# Editing a nanobody against a phosphocholine cytidylyltransferase family protein

The target is a phosphocholine cytidylyltransferase family protein from Alphaproteobacteria. Both the structures and the changes in binding described here were computed; nothing was measured.

Target sequence: MVKVIILGAGQGKRLLPLTAEVPKALLDIGGRSLIGRQIDAFVACGVSEFAVVTGYAASRMEEALARIAHDKRIKIKTIFNPFFSVADNLASCWMARQEMKGEFIQVNGDNLFKADLVKILLAAPPAPVTVAINHKPAYDADDMKVMMDGDRLTEIGKTLPAETVNAEAIGFYIFRGDGAKAYVETLDGAMREPSGLKQWFPAAVGMLAKRIPIATVALDGVQWCEVDFPVDLQQARQLVSGW

Starting nanobody, numbered sequentially from its first residue: QVQLVESGGGLVQAGGSLRLSCAVSGRTFSLNFLGWFRQAPGKEREFVAGIILSNGTTYVADSAKGRFTISRDNAKNSVYLQMDSLKPEDTALYYCAALQYIPLSYDEAIKFYWYWGQGTQVTVSS

Predicted complex (target, then binder):
């Protein structure tokens, strides 16, 4: 079965003061933590192996994850990123590189979703790399924009010219076999450059797109959200009350 | 069980200054955070500035950085918001807030219990 790697190192500074001493991943959303809900969704689809990159408030995260692993009878490995306060998330992915073998799904730690989204990911046609996407009428400055040629992702970034944008990338990335190997090589190469600590991992996906075909899977119409701001917490609680 | 009383609001011209005070009383030993929120008519309540009680670390929202300063007086159980270079956009009802965090038992999710003051009006005229 596929392994899931969750990027959970960040503080969530835009959720201050709630994250002043508590990581975003442990904030309560309708009686469950954000990270707990992410894990529940994958477990409901048969996933039993997880790696979680920690950083901010790592001891709290490690304690919570140990409790979840015991209660769900699953395997959760924690990977501490000591650079969490000075590096962007490319470094978090690089810290997890030993777990990036065979088939895995890399997941952003701020996404809220349920099992129906996970079923779409697990049912995606086999490809070395598959990026989850969403289509909108217009894209804003915060969106991780994507250029596509047919079904193939060709460029990814926040600053792509608006007239060239076909979709936005959603924080779910599937890697298999040679795609996983190429991603690790790309992460390692990027971290060896002076700028490596200040890159976000989609830059590595963009470099990878120049080497191998990258497939996409659409999440249009599926309920999910990102938790970045206090209003997102309110909306997340409303969303899960219907689940 | 915890009471928060704000003072220091009022009318001020753009470019002026105000100092808000919040007196905190009751069972304060369980509090994690003290700070200020504001709510303008028709808008959501938003965080302005605050202090972590365990270590004194301060946070100031981007909209207020360089203009507002938060401080506390442990002897008086009070927190202060010094507001300088005030703009008409700062017009709002300002609330003192305290935060207690409570771990839930089964997955260590953190629930927050809030204490709020009644608010003090700040009006910045152009």
């Amino acid at each position: 079965m596929v392994k899931v790697i969750i990027l959970g190192a960040g503080q969530g500074k835009r959720l201050l003061p709630l994250t002043a001493e508590v990581p975003k991943a442990l904030l309560d959303i309708g009686g469950r933590s954000l990270i707990g809900r992410q894990i529940d969704a994958f477990v409901a689809c048969g996933v039993s192996e997880f790696a979680v990159v920690t950083g901010y408030a790592a001891s709290r995260m490690e304690e919570a994850l140990a409790r979840i692993a015991h209660d769900k009878r699953i395997k959760i490995k924690t990977i501490f990123n000591p650079f969490f306060s000075v590096a962007d998330n490319l470094a978090s992915c690089w810290m997890a590189r030993q777990e990036m073998k065979g088939e895995f799904i890399q997941v952003n730690g701020d996404n809220l979703f349920k099992a129906d989204l996970v079923k779409i990911l697990l049912a995606a046609p086999p490809a070395p790399v598959t990026v989850a996407i969403n289509h909108k009428p217009a894209y804003d400055a915060d969106d991780m924009k994507v250029m596509m040629d047919g079904d193939r992702l060709t460029e990814i970034g926040k600053t792509l010219p608006a007239e060239t944008v076909n979709a936005e990338a959603i924080g779910f990335y599937i890697f298999r076999g040679d795609g996983a190997k190429a991603y690790v090589e790309t992460l390692d190469g990027a971290m060896r450059e002076p700028s490596g600590l200040k890159q976000w991992f989609p830059a590595a996906v963009g470099m990878l797109a120049k080497r191998i075909p990258i497939a996409t899977v659409a999440l249009d119409g599926v309920q999910w959200c990102e938790v970045d701001f206090p209003v997102d917490l309110q909306q997340a609680r409303q969303l899960v009350s219907g689940w | 069980q915890v009471q928060l009383v704000e003072s220091g609001g009022g009318l001020v011209q753009a470019g002026g200054s105000l100092r808000l005070s919040c007196a905190v009383s009751g069972r304060t030993f369980s509090l994690n955070f003290l700070g200020w929120f504001r709510q303008a008519p028709g808008k959501e309540r938003e965080f302005v500035a605050g202090i972590i009680l365990s270590n004194g670390t301060t946070y100031v929202a981007d909209s207020a950085k360089g203009r507002f300063t938060i401080s506390r007086d442990n002897a008086k159980n009070s927190v202060y918001l010094q507001m300088d270079s005030l703009k008409p956009e700062d017009t709002a009802l300002y609330y003192c807030a305290a935060l207690q965090y409570i771990p839930l038992s089964y997955d260590e999710a953190i629930k927050f219990y809030w204490y709020w003051g009644q608010g003090t009006q700040v009006t910045v005229s152009s």

## E108→L with I110→F

This variant changed two CDR3 residues of the starting design, which served as the first reference. Together, E108→L and I110→F were predicted to be unfavorable for binding, and the reference stayed. In the reference, the binder's E108 formed a salt bridge with the target's R67 and packed against A64, while I110 packed on V22 and its backbone hydrogen-bonded with L26 and D28. The model did not place the variant reliably, so its new contacts cannot be read. Leucine has no charge to offer R67, which may be part of the cost.

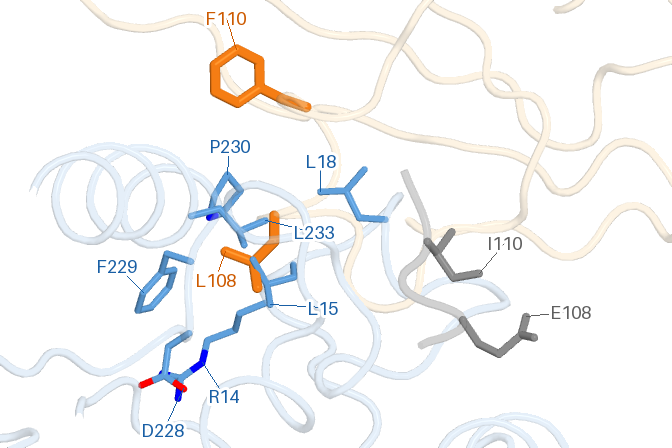
Close-up of E108→L and I110→F laid onto the earlier design's pose, with the old side chains in gray, the new ones in orange and target residues such as L18, F229 and L233 in blue. Here and below, any dashes link polar atoms that lie close in one sampled model; the discussion ignores those that don't recur across predictions.

## L104→N with E108→D

Both edits again fell in CDR3. The variant carrying L104→N and E108→D, modelled in complex with the target, was seemingly no different as a binder, so the reference was kept. L104 had packed on the target's G31, and N104 found no lasting partner. D108, however, kept both the salt bridge with R67 and the packing on A64, and the binder's I110 picked up packing on L26. Aspartate carries the same charge as glutamate, which probably explains why that contact survived.

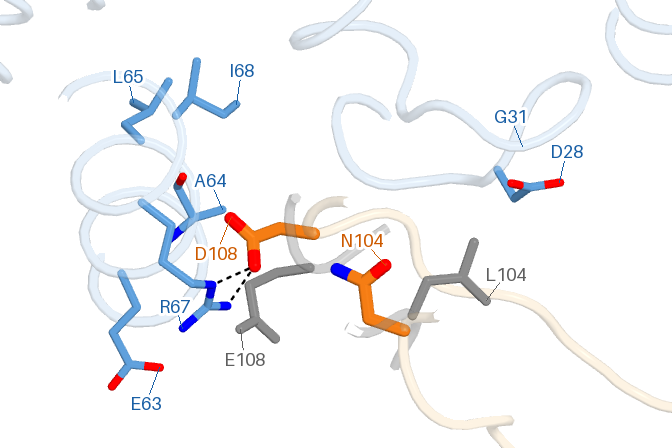
Close-up of L104→N and E108→D, with target residues including G31, A64 and R67.

## S54→R with I110→V

One edit sat in CDR2 and the other in CDR3. After S54→R and I110→V, the binder was predicted to bind tighter, and this variant became the new reference. S54 had made a hydrogen bond to the target's E21; R54 made a salt bridge with it instead. V110 kept everything I110 had: packing on V22 and the backbone hydrogen bonds with L26 and D28. A positive charge facing E21 is a plausible source of the predicted gain, though the two edits were not tested apart.

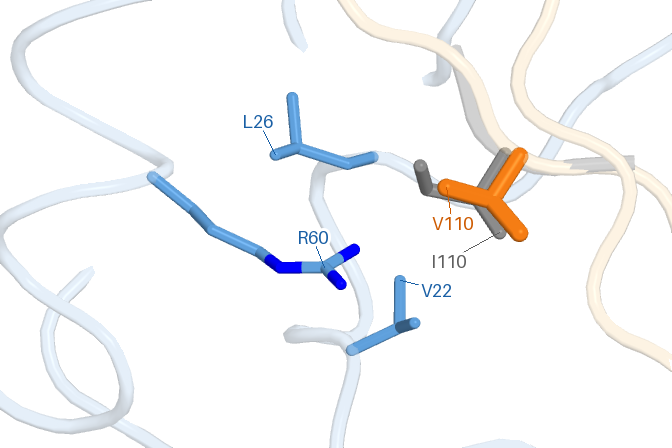
Close-up of I110→V, with target residues V22, L26 and R60.

## Y106→D with F112→E

Binding to the target after the CDR3 edits Y106→D and F112→E was predicted to be unchanged, tentatively, and the reference stayed. Y106 had packed on the target's R32, and D106 held no steady contact. F112 had packed on L18 and L27; E112 kept L18, gave up L27 and gained a salt bridge with R237. Nearby, the side chain of the binder's Y101 gained hydrogen bonds to the backbone of L18 and E21, while the backbone of S105 lost its hydrogen bond to R67. Gains and losses may simply have offset each other.

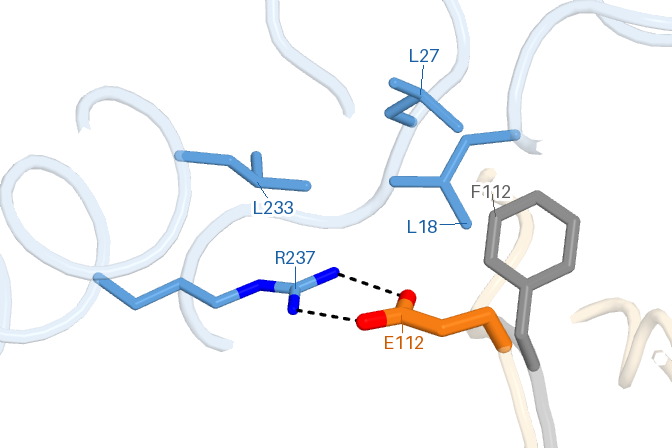
Close-up of F112→E, with target residues L18, L27, L233 and R237.

## D107→S with E108→R

Introduced into this binder, D107→S and E108→R were together predicted to be a large setback for binding, and the reference was unchanged. These neighbors sit in CDR3. D107 had hydrogen-bonded to S33, both side chain and backbone, and packed on I68; E108 held its salt bridge with R67. No trustworthy pose came out for the variant. An arginine at 108 would bring a positive charge toward the target's own arginine, so repulsion is a likely contributor.

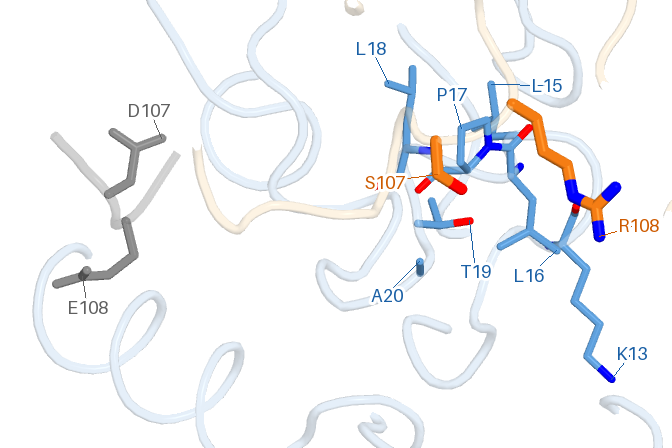
Close-up of D107→S and E108→R laid onto the earlier design's pose, with target residues including K13, P17 and L18.

## N55→T with F112→E

Here F112→E returned, this time beside a CDR2 edit, N55→T. The pair was predicted to be favorable for binding, and the variant became the new reference. Neither N55 nor T55 had a steady contact with the target. E112 again kept its packing on L18, exchanged L27 for a salt bridge with R237, and was accompanied by hydrogen bonds from Y101's side chain to the backbone of L18 and E21. Opposite charges meeting at R237 offer a reasonable explanation, but the share owed to N55→T remains unknown.

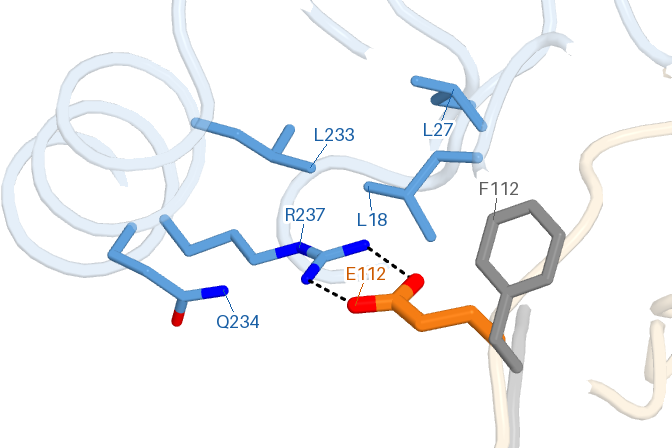
Close-up of F112→E, with target residues including L18, L27 and R237.

## Y101→F with A109→E

The variant with Y101→F and A109→E, both in CDR3, was seemingly a much weaker binder when modelled in complex with the target. The reference stayed. Its Y101 side chain hydrogen-bonded to the backbone of L18, A20 and E21 and packed on L18, E21 and V22; A109 packed on D28 and S33. The variant's own contacts could not be modelled with confidence. Phenylalanine lacks the hydroxyl needed for those hydrogen bonds, and glutamate would put a negative charge near D28, so either edit could have hurt.

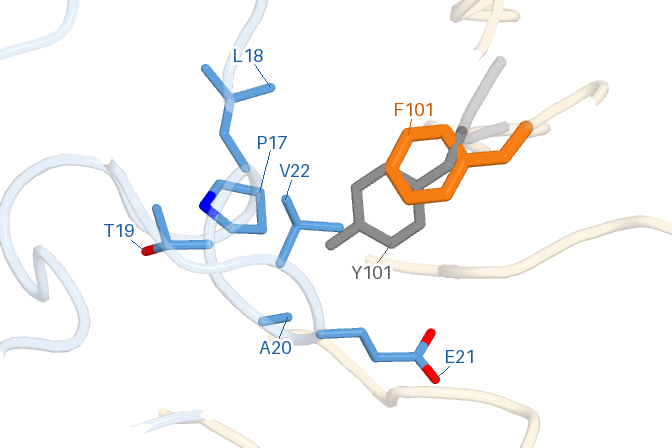
Close-up of Y101→F laid onto the earlier design's pose, with target residues including L18, A20 and E21.

## E108→Y with A109→S

After these two adjacent CDR3 edits, E108→Y and A109→S, the binder was predicted to bind far more loosely, and the reference was retained. E108 had paired with R67 and packed on it and A64, while A109 had packed on D28 and S33. Once more the variant lacked a dependable pose. Tyrosine is uncharged, so the salt bridge with R67 could not form; whether the added polarity at 109 also mattered cannot be separated out.

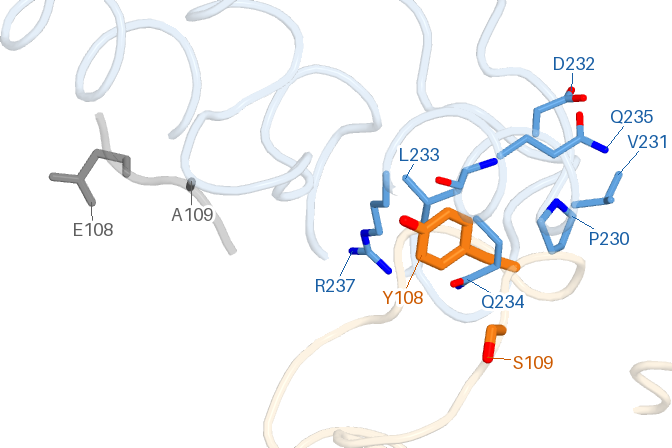
Close-up of E108→Y and A109→S laid onto the earlier design's pose, with target residues including L233, Q234 and R237.

## I52→W with Y101→W

Binding to the target after I52→W in CDR2 and Y101→W in CDR3 was predicted to be reduced, tentatively, so the reference held. W52 packed on A20 and E21 just as I52 had. W101 kept its packing on L18 and V22 and added L27, but lost E21 and all three hydrogen bonds to the target's backbone. Elsewhere, the binder's F33 lost packing on A20 and Y59 lost a hydrogen bond to Q11. The missing hydrogen bonds are the likeliest reason: more aromatic surface did not replace them.

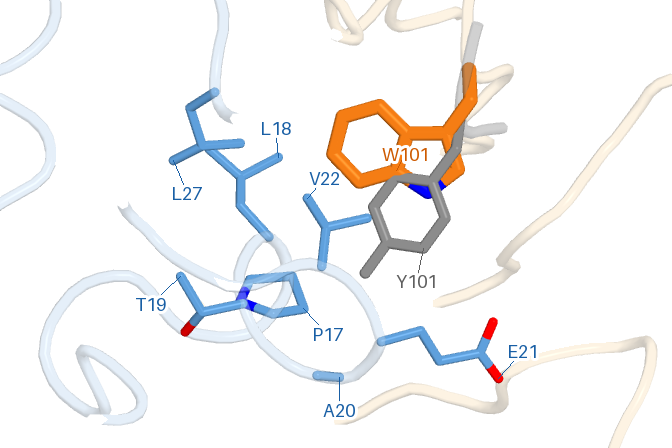
Close-up of Y101→W, with target residues including L18, E21 and L27.

## R54→W with Y101→Q

Introduced into this binder, R54→W in CDR2 and Y101→Q in CDR3 were together predicted to be a severe setback for binding. The reference did not change. It had relied on R54 for a salt bridge with E21, and on Y101 for packing and for hydrogen bonds to the target's backbone between L18 and E21. The variant's pose was too uncertain to show what replaced them. Tryptophan cannot pair with E21 by charge, and glutamine has no aromatic ring, so both sites plausibly lost something.

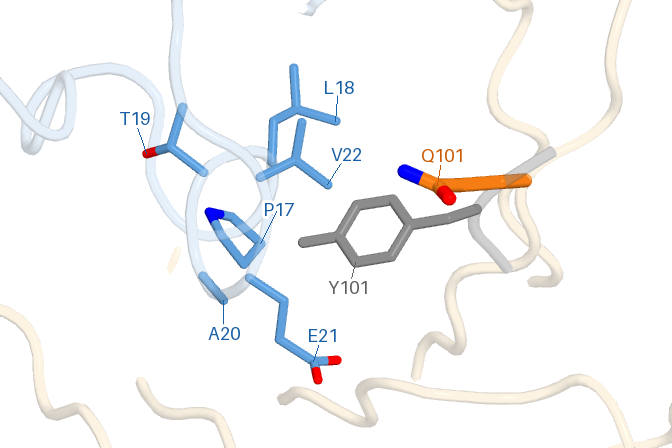
Close-up of Y101→Q laid onto the earlier design's pose, with target residues including L18, A20 and V22.

## Y101→N with V110→I

The CDR3 edits Y101→N and V110→I were together predicted to be unfavorable for binding, leaving the reference in place. N101 retained only packing on V22, losing its hydrogen bonds and its contacts with L18 and E21. I110 kept V110's contacts and added packing on R60. The binder's K111 also ended up near R237, positive beside positive. The smaller, non-aromatic side chain at 101 may account for part of the loss.

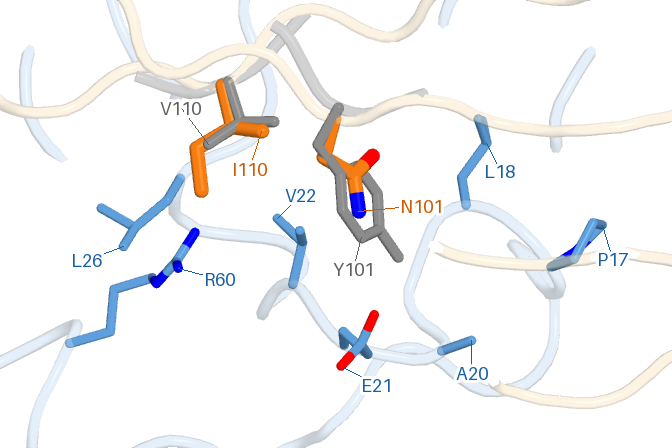
Close-up of Y101→N and V110→I, with target residues including L18, V22 and R60.

## D107→P with A109→V

The variant with D107→P and A109→V in CDR3, modelled in complex with the target, was seemingly a far weaker binder, and the reference stayed. D107 had hydrogen-bonded to S33 and packed on I68, with A109 packing on D28 and S33. The model settled on no reliable arrangement for the replacements. Proline's side chain cannot form hydrogen bonds, which may explain part of the drop; the effect of the larger valine is not isolated.

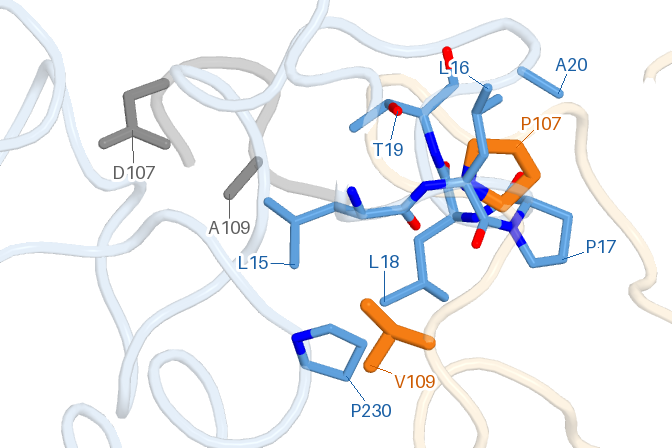
Close-up of D107→P and A109→V laid onto the earlier design's pose, with target residues including L16, P17 and P230.

## F33→V

After this single CDR1 edit, F33→V, the binder was predicted to bind tighter, and the variant became the new reference. F33 had packed on the target's P17 and A20, whereas V33 touched them only lightly. Meanwhile the framework residue F47 gained packing on L16. Because the edit stood alone, the predicted gain belongs to it. The contacts explain it only partly: a smaller side chain at 33 may have left F47 better able to pack.

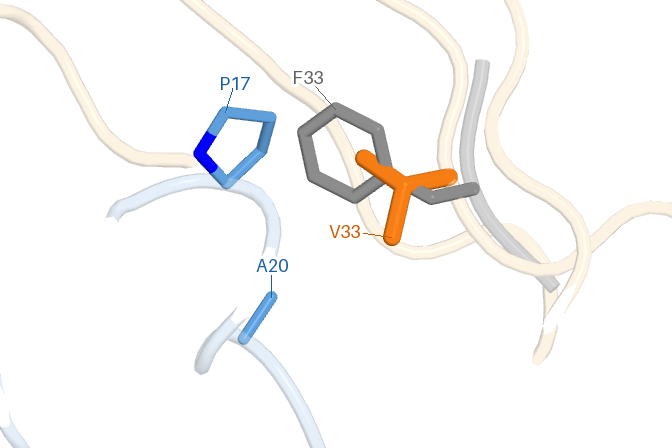
Close-up of F33→V, with target residues P17 and A20.

## L31→N with S105→E

Binding to the target after L31→N in CDR1 and S105→E in CDR3 was predicted to be reduced, tentatively. The reference remained. Position 31 had no steady target contact before or after. The backbone of S105 had hydrogen-bonded to R67; E105 kept only a faint contact there. A negative side chain near R67 might have been expected to help, so the contacts leave this result largely unexplained.

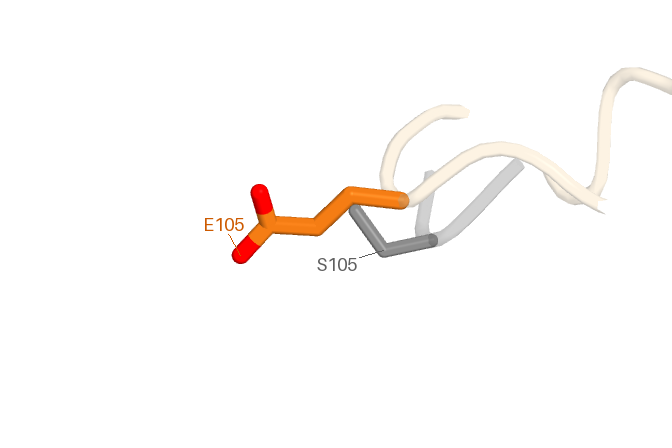
Close-up of S105→E, with no target residue near enough to be drawn.

## I52→T with L104→V

Introduced into this binder, I52→T in CDR2 and L104→V in CDR3 were together predicted to be an improvement for binding, and the variant became the new reference. T52 still packed on A20 and E21, and V104 still packed on D28. The change appeared elsewhere: the binder's Y106 gained packing on R67 and D71 and a hydrogen bond to D71, while R54 lost its salt bridge with E21 and S105 its backbone hydrogen bond to R67. The new Y106 contacts may outweigh those losses.

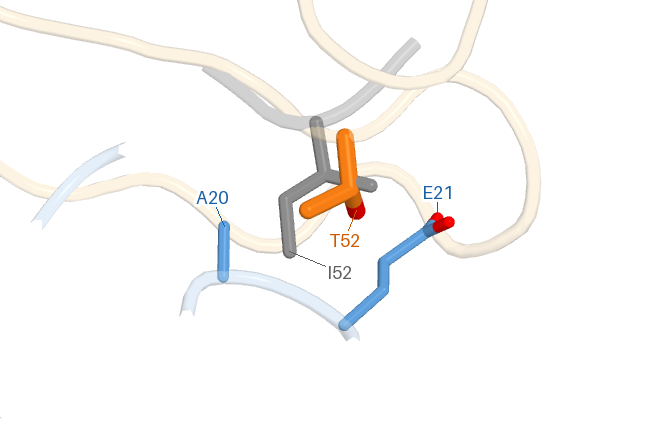
Close-up of I52→T, with target residues A20 and E21.

## Y101→L with V104→S

The CDR3 edits Y101→L and V104→S were predicted to be unfavorable for binding as a pair, and the reference was kept. L101 packed only on V22, without the hydrogen bonds to the target's backbone, and S104 had no steady contact where V104 had packed on D28. Y106 also lost its packing on R67 and its hydrogen bond to D71. New packing by the binder's L99 on P17 and K111 on D28 evidently did not compensate. Leucine's lack of a hydroxyl is a likely part of the cause.

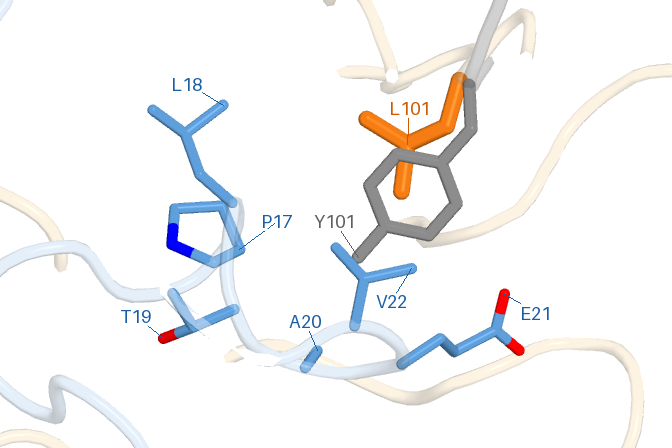
Close-up of Y101→L, with target residues including L18, A20 and V22.

## The best design

The best design was the variant that introduced I52→T and L104→V. It also carried F33→V, S54→R, N55→T, I110→V and F112→E, and was predicted to bind far better than the starting nanobody.

Final nanobody: QVQLVESGGGLVQAGGSLRLSCAVSGRTFSLNVLGWFRQAPGKEREFVAGITLRTGTTYVADSAKGRFTISRDNAKNSVYLQMDSLKPEDTALYYCAALQYIPVSYDEAVKEYWYWGQGTQVTVSS

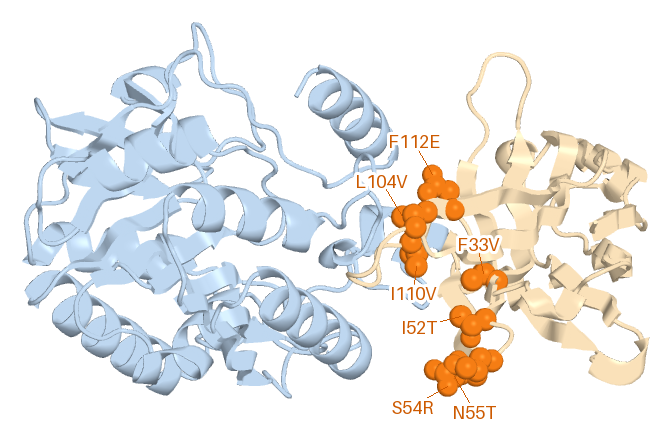
The whole final complex, with the target in pale blue, the binder in pale orange and the side chains that differ from the start as orange spheres.

## What this target wants from a binder

The predictions favor a CDR3 that combines aromatic packing, hydrogen bonding and well-placed negative charge. Position 101 calls for tyrosine, which packs around L18 to V22 and hydrogen-bonds to the target's backbone there. Phenylalanine, tryptophan, glutamine, asparagine and leucine were all predicted to fare worse, though always beside another edit.

Position 108 wants an acid facing R67: aspartate held that contact, while variants with leucine, arginine or tyrosine lost ground. Aspartate at 107, which meets R32 and S33 in the final model, and alanine at 109 also look worth keeping, since every variant that altered them was predicted to be much weaker. Those edits always came in company, so the individual costs are uncertain. At 112, glutamate can pair with R237 while still packing on L18.

Elsewhere, modest side chains suffice. Valine at 33 is the one predicted gain tied to a single edit. Valine at 104 and 110 and threonine at 52 belong to improved variants, but their separate contributions are unknown. Arginine at 54 can pair with E21, yet the best design no longer shows that contact.

The predictions caution against removing the hydroxyl at 101, placing positive charge opposite R67, and assuming that a bigger side chain means a better interface.